# Mutating a nanobody against a Pseudomonadales transcriptional regulator

Target, a transcriptional regulator or one domain of it: MDIFEMLREHIRSQSSLARELGISPQALDGWRKRKQIPAERVLDIERITGLKVTRYMMRPDIFGAAPLPANEANLRLADIKKTELQETIARSVALG

Starting nanobody: EVQLVESGGGLVQAGGSLRLSCVASGITVSDSYLAWYRQPPGNERDWVATIYGSPIGYADSVKGRFTVSRDNAKNTLYLQMNSLEPEDTATYYCWDYFRNIWGQGTLVTVSS

This is the structural model for those sequences.
């Protein structure tokens, strides 16, 4: 199951996702053909799916490691770098 | 029951290469969110790479030197490690995120 199949399991339809994101169905088809979700859409899609499809599933190349379930509290207070994560997203969009 | 079994570790000189394997049972690697982690002696586990379809995520310290791949017919995840450095010395683990299952690990020692 790839990320687009996983996404389909957690949305009402491709059309409804496009509508919620304010994009055309052709834009979604482009993502599927490239096998890559645009960085700027990741957080919205995560929210739309109720955290069932996470940023770590969609773009591990940008967001890195998913939090370890048993050690989320131990995943570093240094992971206060949420601000750095947002800057990474913005930089990736600017470079893309 | 779900099991992950790593192999391929050993002693290698700096600049050398190794390929690690993670053989899965009870899950299908192509349907799974899988990652490589490593634990250097006396340290915490560090993330190495993650694969769940495309794209693949790598830690900055291994980008360009390590490559993750899958063989779906053998239900196996691979980590190809090139240009090894002494700092890569660690026990390497594969991890299934959805099930929170770890393998037993395979030791890699890189000598200078």
């Amino acid at each position: 199951m790839d990320i687009f199949e996983m996404l389909r399991e957690h949305i009402r339809s491709q059309s409804s996702l496009a509508r919620e994101l304010g994009i055309s169905p052709q834009a979604l088809d482009g993502w599927r053909k490239r096998k890559q979700i645009p960085a700027e859409r990741v957080l919205d899609i995560e929210r739309i799916t109720g955290l069932k499809v996470t940023r770590y599933m969609m773009r591990p190349d940008i967001f890195g490691a998913a939090p370890l379930p048993a050690n989320e509290a131990n995943l570093r207070l240094a992971d206060i770098k949420k601000t750095e994560l947002q800057e990474t997203i913005a930089r990736s969009v600017a470079l893309g | 029951e779900v099991q992950l079994v790593e192999s391929g570790g050993g002693l290698v000189q700096a600049g050398g290469s190794l390929r690690l394997s993670c053989v899965a049972s009870g899950i299908t690697v192509s349907d799974s969110y899988l990652a490589w982690y490593r634990q250097p002696p006396g340290n915490e586990r560090d993330w190495v790479a993650t694969i769940y379809g495309s794209p693949i995520g790598y830690a900055d310290s291994v980008k360009g030197r390590f490559t993750v791949s899958r063989d779906n017919a053998k239900n196996t995840l691979y980590l190809q490690m090139n240009s090894l450095e002494p700092e890569d010395t660690a026990t390497y683990y594969c991890w299934d995120y959805f099930r929170n299952i770890w393998g037993q690990g395979t030791l890699v020692t890189v000598s200078s």

The site combines the target's N-terminus, a helical stretch from Tyr56 to Asp61, and the following loop through Pro69. The nanobody's CDR1 and CDR2 meet the first two parts, while CDR3 and the framework cover the loop. Numbering is sequential along each chain, and residues are the nanobody's unless assigned to the target.

All structures and outcomes here are computed predictions, untested by experiment. Each variant is built from and compared with the working design, the best so far.

## P55Y/G57M/N100V

What do hydrophobic replacements in CDR2 and CDR3 do? They are predicted to destabilize the complex. Originally, Pro55 rests against target Arg59 and Asp61, Gly57 grazes target Pro60 and Asp61, and Asn100 meets target Pro69. The variant cannot be placed reliably, so its contacts are unknown.

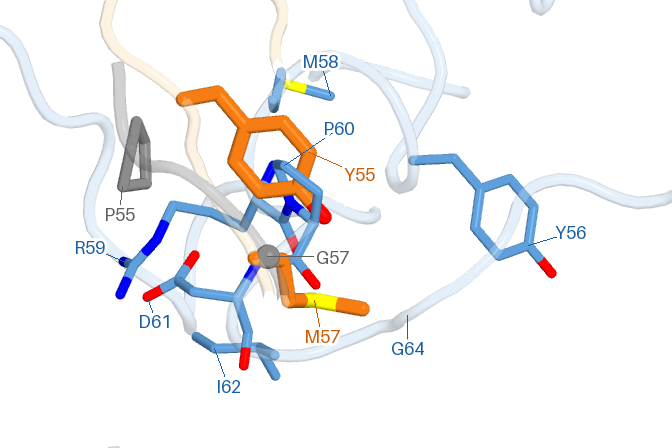
P55Y/G57M overlaid on the earlier pose near target Arg59, Pro60 and Asp61, with old side chains gray, new ones orange and target residues blue. The close-ups each come from a single predicted structure, whose polar contacts are dashed; a bond that most other predictions lack is treated as absent in the text.

## I56L/G57R/Y97R

How do a leucine and two arginines fare? Predicted affinity is lower. Ile56 and Gly57 skim target Asp61, but adding positive charge nearby yields no dependable pose. Arg97 also replaces a ring that covered target Ala66, plausibly a poor trade beside a methyl group.

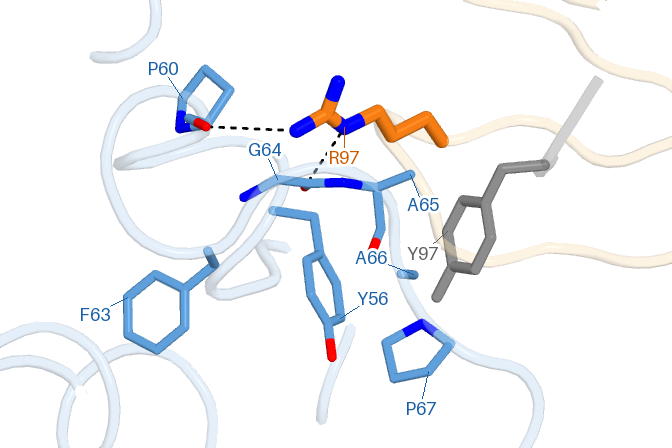
Y97R near target Gly64, Ala65 and Ala66.

## P55S/G57A

What about small side chains in CDR2? The pair is predicted to be harmful, and the binding mode becomes uncertain. Serine lacks the rigid ring that lay against target Arg59, while alanine may crowd target Pro60 or restrict a backbone shape that glycine allows.

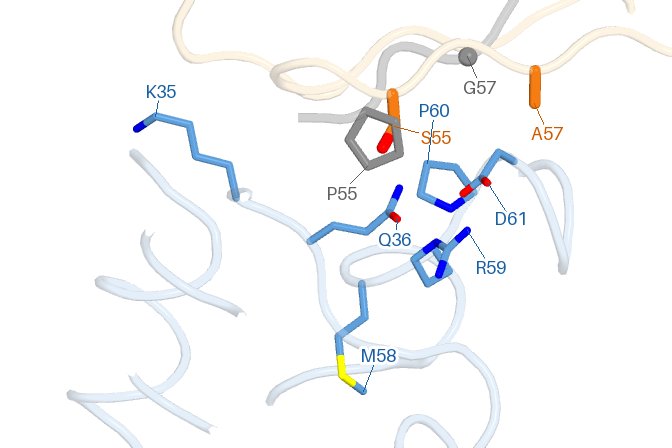
P55S/G57A near target Arg59, Pro60 and Asp61.

## P55E/G57D/N100F

What follows from two acids in CDR2 and a ring in CDR3? These mutations are expected to reduce affinity. No trustworthy pose emerges. Both acids replace neighbors of target Asp61, making repulsion plausible, though Phe100 could also disturb the contact with target Pro69.

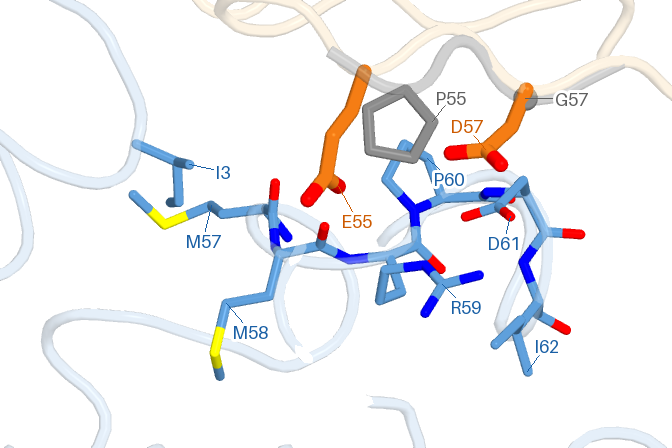
P55E/G57D overlaid on the earlier pose near target Arg59 and Asp61.

## D31Y/Y33F/Y97W

How do three aromatic replacements compare? They are predicted to be harmless, leaving affinity about the same. Tyr31 still touches target Met1 but loses Asp31's hydrogen bond to its backbone. Phe33, lacking a hydroxyl, gives up the bond to target Tyr56's backbone, yet stays against target Tyr56 and Met57 and reaches target Ala66. Trp97 keeps covering that alanine. Added packing may offset the lost bonds. The starting nanobody remains the working design.

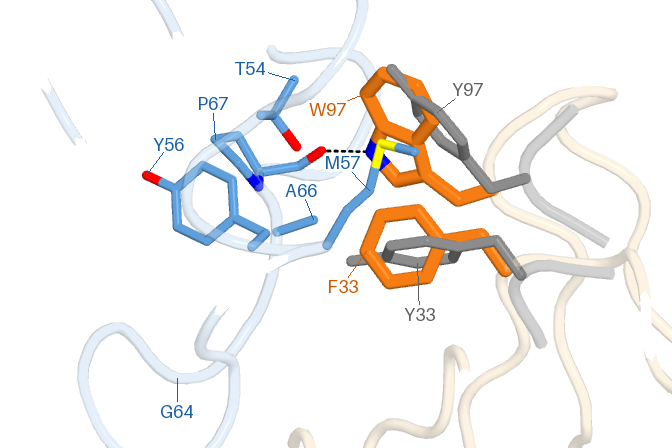
Y33F/Y97W near target Tyr56, Met57 and Ala66.

## Y52L/P55Y/W95L

What if two rings become leucines and Pro55 becomes tyrosine? The combination is predicted to destabilize the complex. Tyr52 lay against target Ile3 and Met57, and Trp95 against target Leu68 and Pro69. With Pro55 changed too and no reliable pose, the cause cannot be singled out.

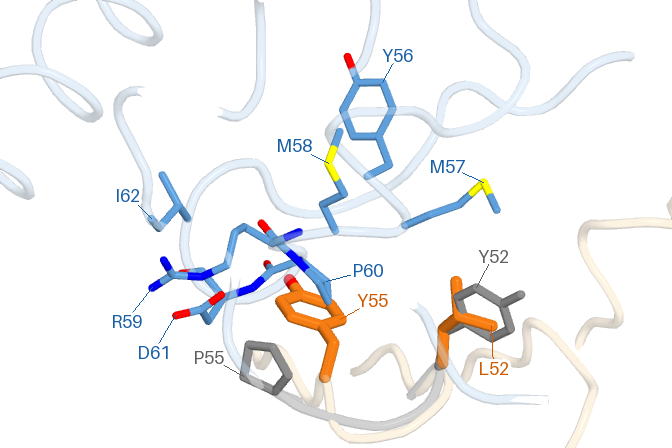
Y52L/P55Y overlaid on the earlier pose near target Met57, Arg59 and Asp61.

## I56L/G57L

How do adjacent leucines in CDR2 fare? Predicted affinity drops, and the placement is unresolved. Both original residues only brush the target around Asp61. Leucine preserves isoleucine's size, so the added bulk at 57 is the likelier, though unproven, cause.

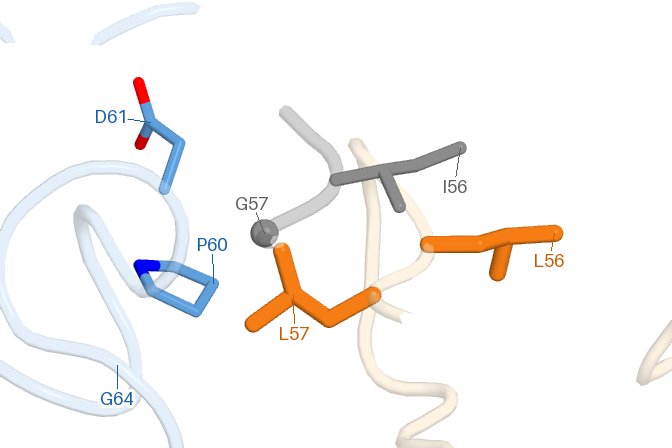
I56L/G57L near target Pro60 and Asp61.

## S30E/W95L

What do an acid in CDR1 and a smaller CDR3 side chain do? They are expected to enhance affinity greatly, and this variant becomes the working design.

Ser30 grazed target Met1, whereas Glu30 has no lasting target contact. Trp95 lay against target Leu68 and Pro69, whereas Leu95 only brushes Leu68. Elsewhere, Tyr52 gains a hydrogen bond to target Met1's backbone, and Tyr33 loses both its bond and its packing with target Tyr56.

These contacts do not readily explain the gain. Removing the bulky indole may let the nanobody settle differently, but neither mutation is tested alone, and Leu95 also appeared in the unfavorable Y52L/P55Y/W95L.

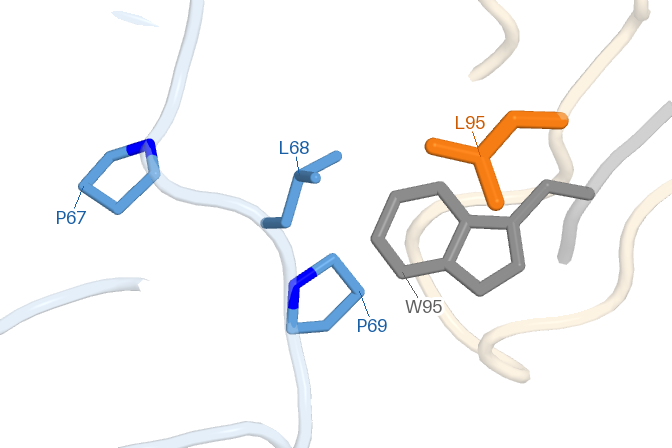
W95L near target Leu68 and Pro69.

## Y33R/F98Y

What happens with arginine at 33 and an added hydroxyl at 98? The pair is predicted to be very harmful, leaving no credible pose. Tyr33 touched target Met57, and Phe98 touched target Met6 and Met57. Charge or a hydroxyl may be costly to bury against these nonpolar methionines.

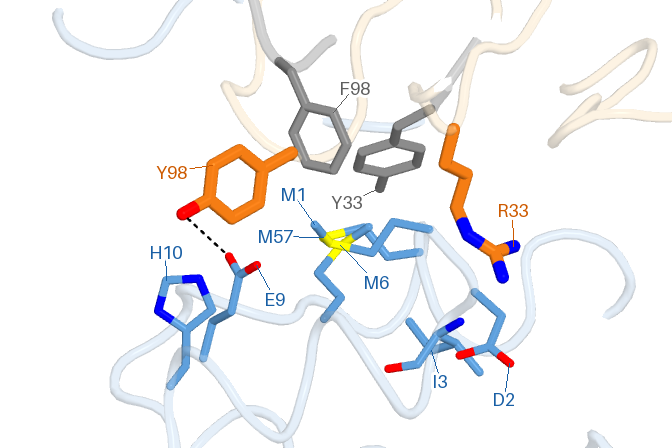
Y33R/F98Y near target Ile3, Met6 and Met57.

## P55D/N100L

How do aspartate in CDR2 and leucine in CDR3 fare? Predicted affinity is far lower. Pro55 met target Arg59, and Asn100 met target Pro69 and Ala70. A salt bridge and a nonpolar contact might seem available, but no dependable pose supports either.

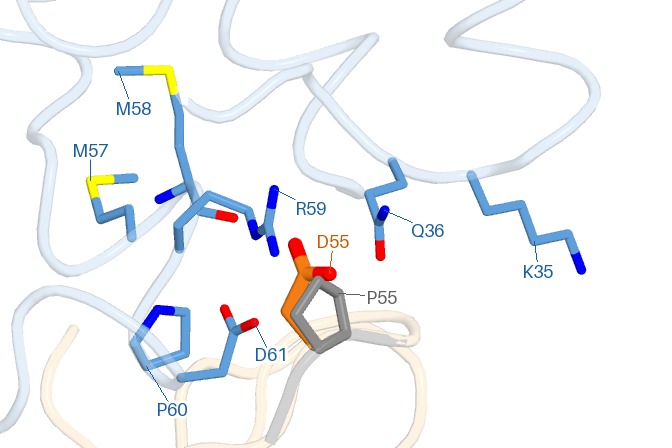
P55D overlaid on the earlier pose near target Arg59 and Asp61.

## Y52P/Y97S

What if two tyrosines shrink? This is predicted to destabilize the complex severely, and the placement is uncertain. Proline cannot supply Tyr52's hydrogen bond to target Met1 and offers less surface to target Ile3 and Met57. Serine probably leaves target Ala66 uncovered.

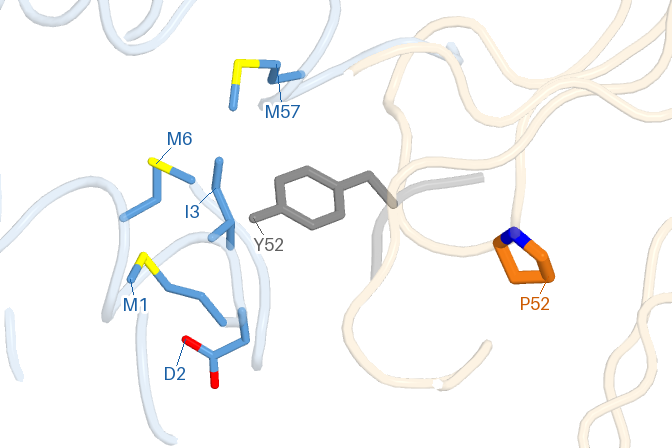
Y52P overlaid on the earlier pose near target Met1, Ile3 and Met57.

## Y33D/T50R

What does introducing opposite charges do? It is expected to reduce affinity sharply, with no settled binding mode. Tyr33 lay against target Met57 and Thr50 against target Pro60, and neither partner has a charge to compensate a buried aspartate or arginine.

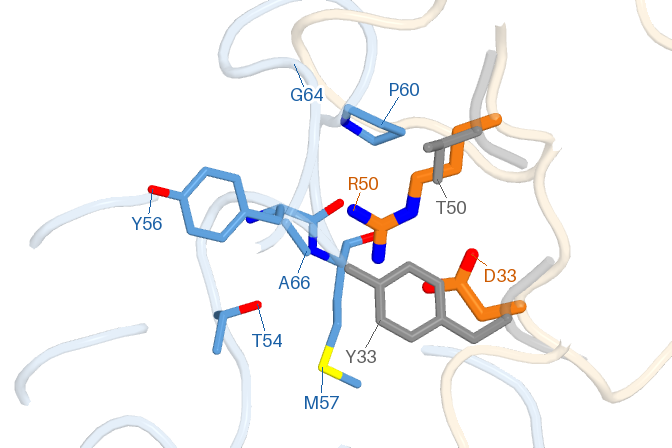
Y33D/T50R overlaid on the earlier pose near target Met57 and Pro60.

## I56R/G57L/N100W

How are three larger side chains received? Predicted affinity falls steeply. Ile56 and Gly57 skimmed target Pro60 and Asp61, while Asn100 touched target Pro69 and Ala70. Crowding is possible in either place, but the pose is too uncertain to tell.

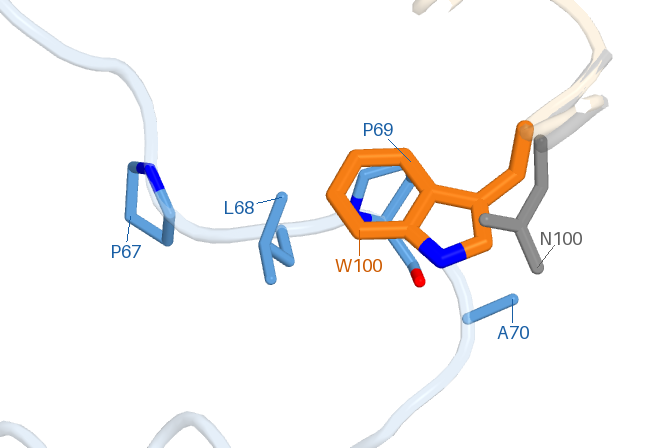
N100W overlaid on the earlier pose near target Pro69 and Ala70.

## Y52N/P55T/G57T

What about small polar residues across CDR2? They are predicted to be strongly harmful, and no reliable complex emerges. Asparagine is probably a poor substitute for the ring against target Ile3 and Met57, while the branched threonines may distort the loop beside target Arg59 and Pro60.

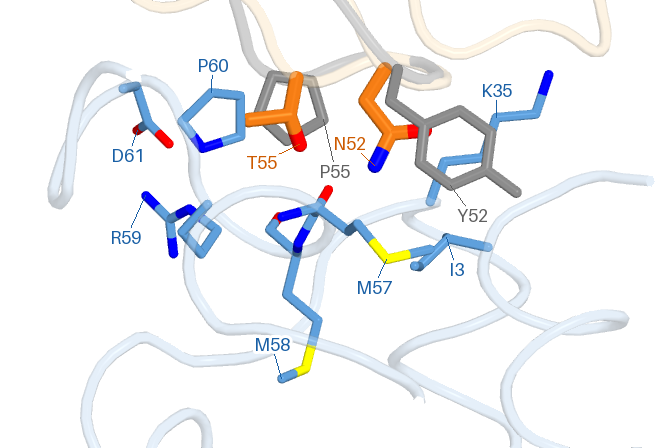
Y52N/P55T overlaid on the earlier pose near target Ile3, Met57 and Arg59.

## Y52F/P55N/F98M

What comes of phenylalanine at 52, asparagine at 55 and methionine at 98? Together they are predicted to stabilize the complex, and they are carried into the working design.

Phe52 loses the hydrogen bond to target Met1 but keeps target Ile3 and Met57 and adds target Met6, a nonpolar patch well matched to a plain ring. Asn55 trades proline's contact with target Arg59 for hydrogen bonds to the backbone of target Met57 and Met58, and also touches target Pro60. Its amide can donate to backbone carbonyls, which proline cannot. Flexible Met98 retains Phe98's contacts with target Met6 and Met57. The new bonds and wider packing plausibly explain the gain, though no mutation is isolated.

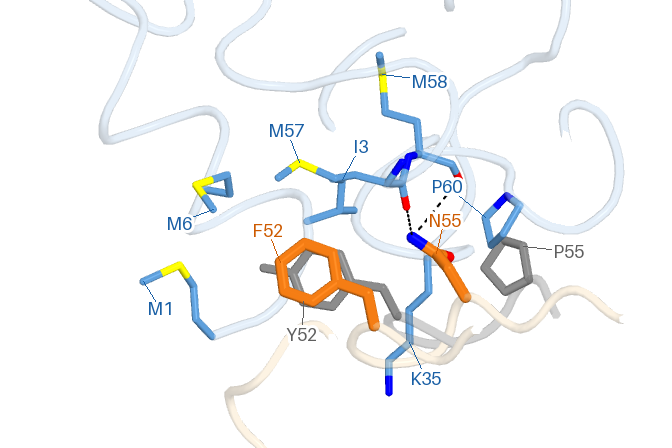
Y52F/P55N near target Ile3, Met6, Met57 and Met58.

## F52W/G57S

How do a larger ring at 52 and serine at 57 fare? Predicted affinity is much lower, and the nanobody adopts a different pose. Trp52 keeps target Met6 and meets target Asp2, but loses target Ile3 and Met57. Ser57 lacks even glycine's light contact with target Pro60 and Asp61. The indole may be too large, or serine may reshape CDR2.

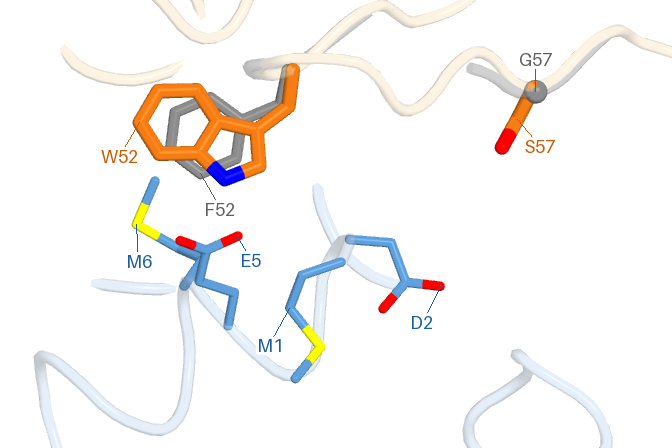
F52W/G57S near target Asp2 and Met6, with the old nanobody overlaid on the new pose.

## Y33G/S54G

What if two side chains are removed? This is expected to reduce affinity greatly, and the pose becomes doubtful. Ser54 only grazed target Lys35, so losing Tyr33's ring against target Met57 seems the larger cost, although glycines can also loosen loops.

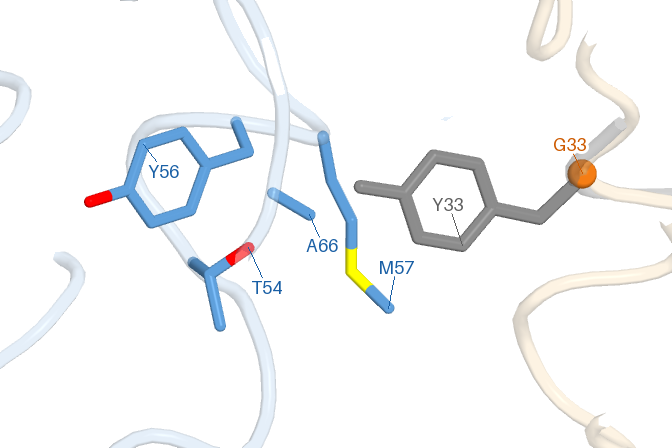
Y33G overlaid on the earlier pose near target Tyr56 and Met57.

## F52H/N100Y

What do histidine in CDR2 and tyrosine in CDR3 do? They are predicted to destabilize the complex markedly, leaving its geometry unresolved. Histidine is more polar than phenylalanine and may suit target Ile3, Met6 and Met57 poorly. Tyrosine also adds bulk where Asn100 met target Pro69.

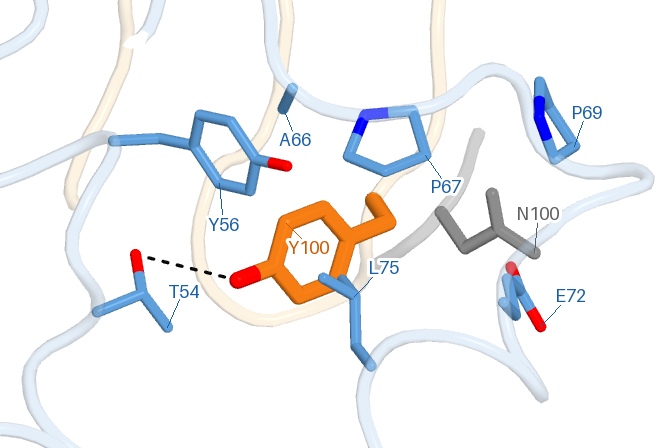
N100Y near target Ala66, Pro67 and Pro69.

## G57E/N100H

How do glutamate at 57 and histidine at 100 compare? The pair is predicted to be very harmful, and the nanobody cannot be placed with confidence. Glutamate brings bulk and like charge toward target Asp61, while histidine alters the contact with target Pro69. Either could be responsible.

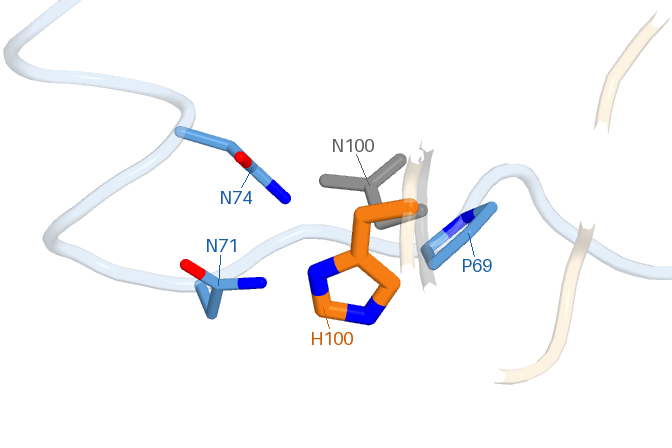
N100H overlaid on the earlier pose near target Pro69 and Asn71.

## The resulting design

The best design carries S30E/Y52F/P55N/W95L/F98M. Its interface is modelled with confidence, and its predicted affinity is far higher than the starting nanobody's.

Final sequence: EVQLVESGGGLVQAGGSLRLSCVASGITVEDSYLAWYRQPPGNERDWVATIFGSNIGYADSVKGRFTVSRDNAKNTLYLQMNSLEPEDTATYYCLDYMRNIWGQGTLVTVSS

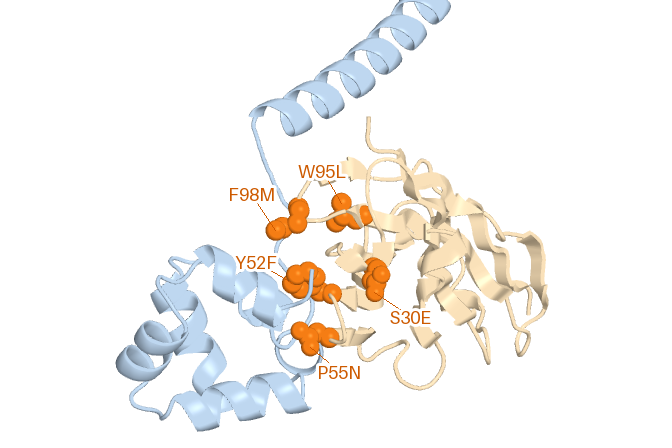
The final complex, with the target pale blue, the nanobody pale orange and side chains that differ from the start as orange spheres.

## What the predictions favor

The predictions favor nonpolar cover for target Ile3, Met6 and Met57, supplied by Phe52, Met98 and an aromatic residue at 33. Beside that patch, Asn55 hydrogen-bonds to the backbone of target Met57 and Met58 and joins Thr50 against target Pro60. Asp31 bonds to target Met1's backbone, though that bond appears replaceable.

Along the target's loop, the favored arrangement puts Trp47 against Gly64 and Ala65, a ring at 97 against Ala66, Tyr37 and Trp102 against Leu68, and Asn100 against Pro69. The framework residues are never varied, so their importance is inferred from contacts. Leu95 and Glu30 are favored as a pair, despite little direct contact.

The predictions argue against charge or glycine at 33, tryptophan, proline or small polar residues at 52, and acids at 55. Every variant replacing Gly57 or Asn100 also has lower predicted affinity, so both are best kept. Because mutations always come in groups, these preferences describe combinations more securely than single positions.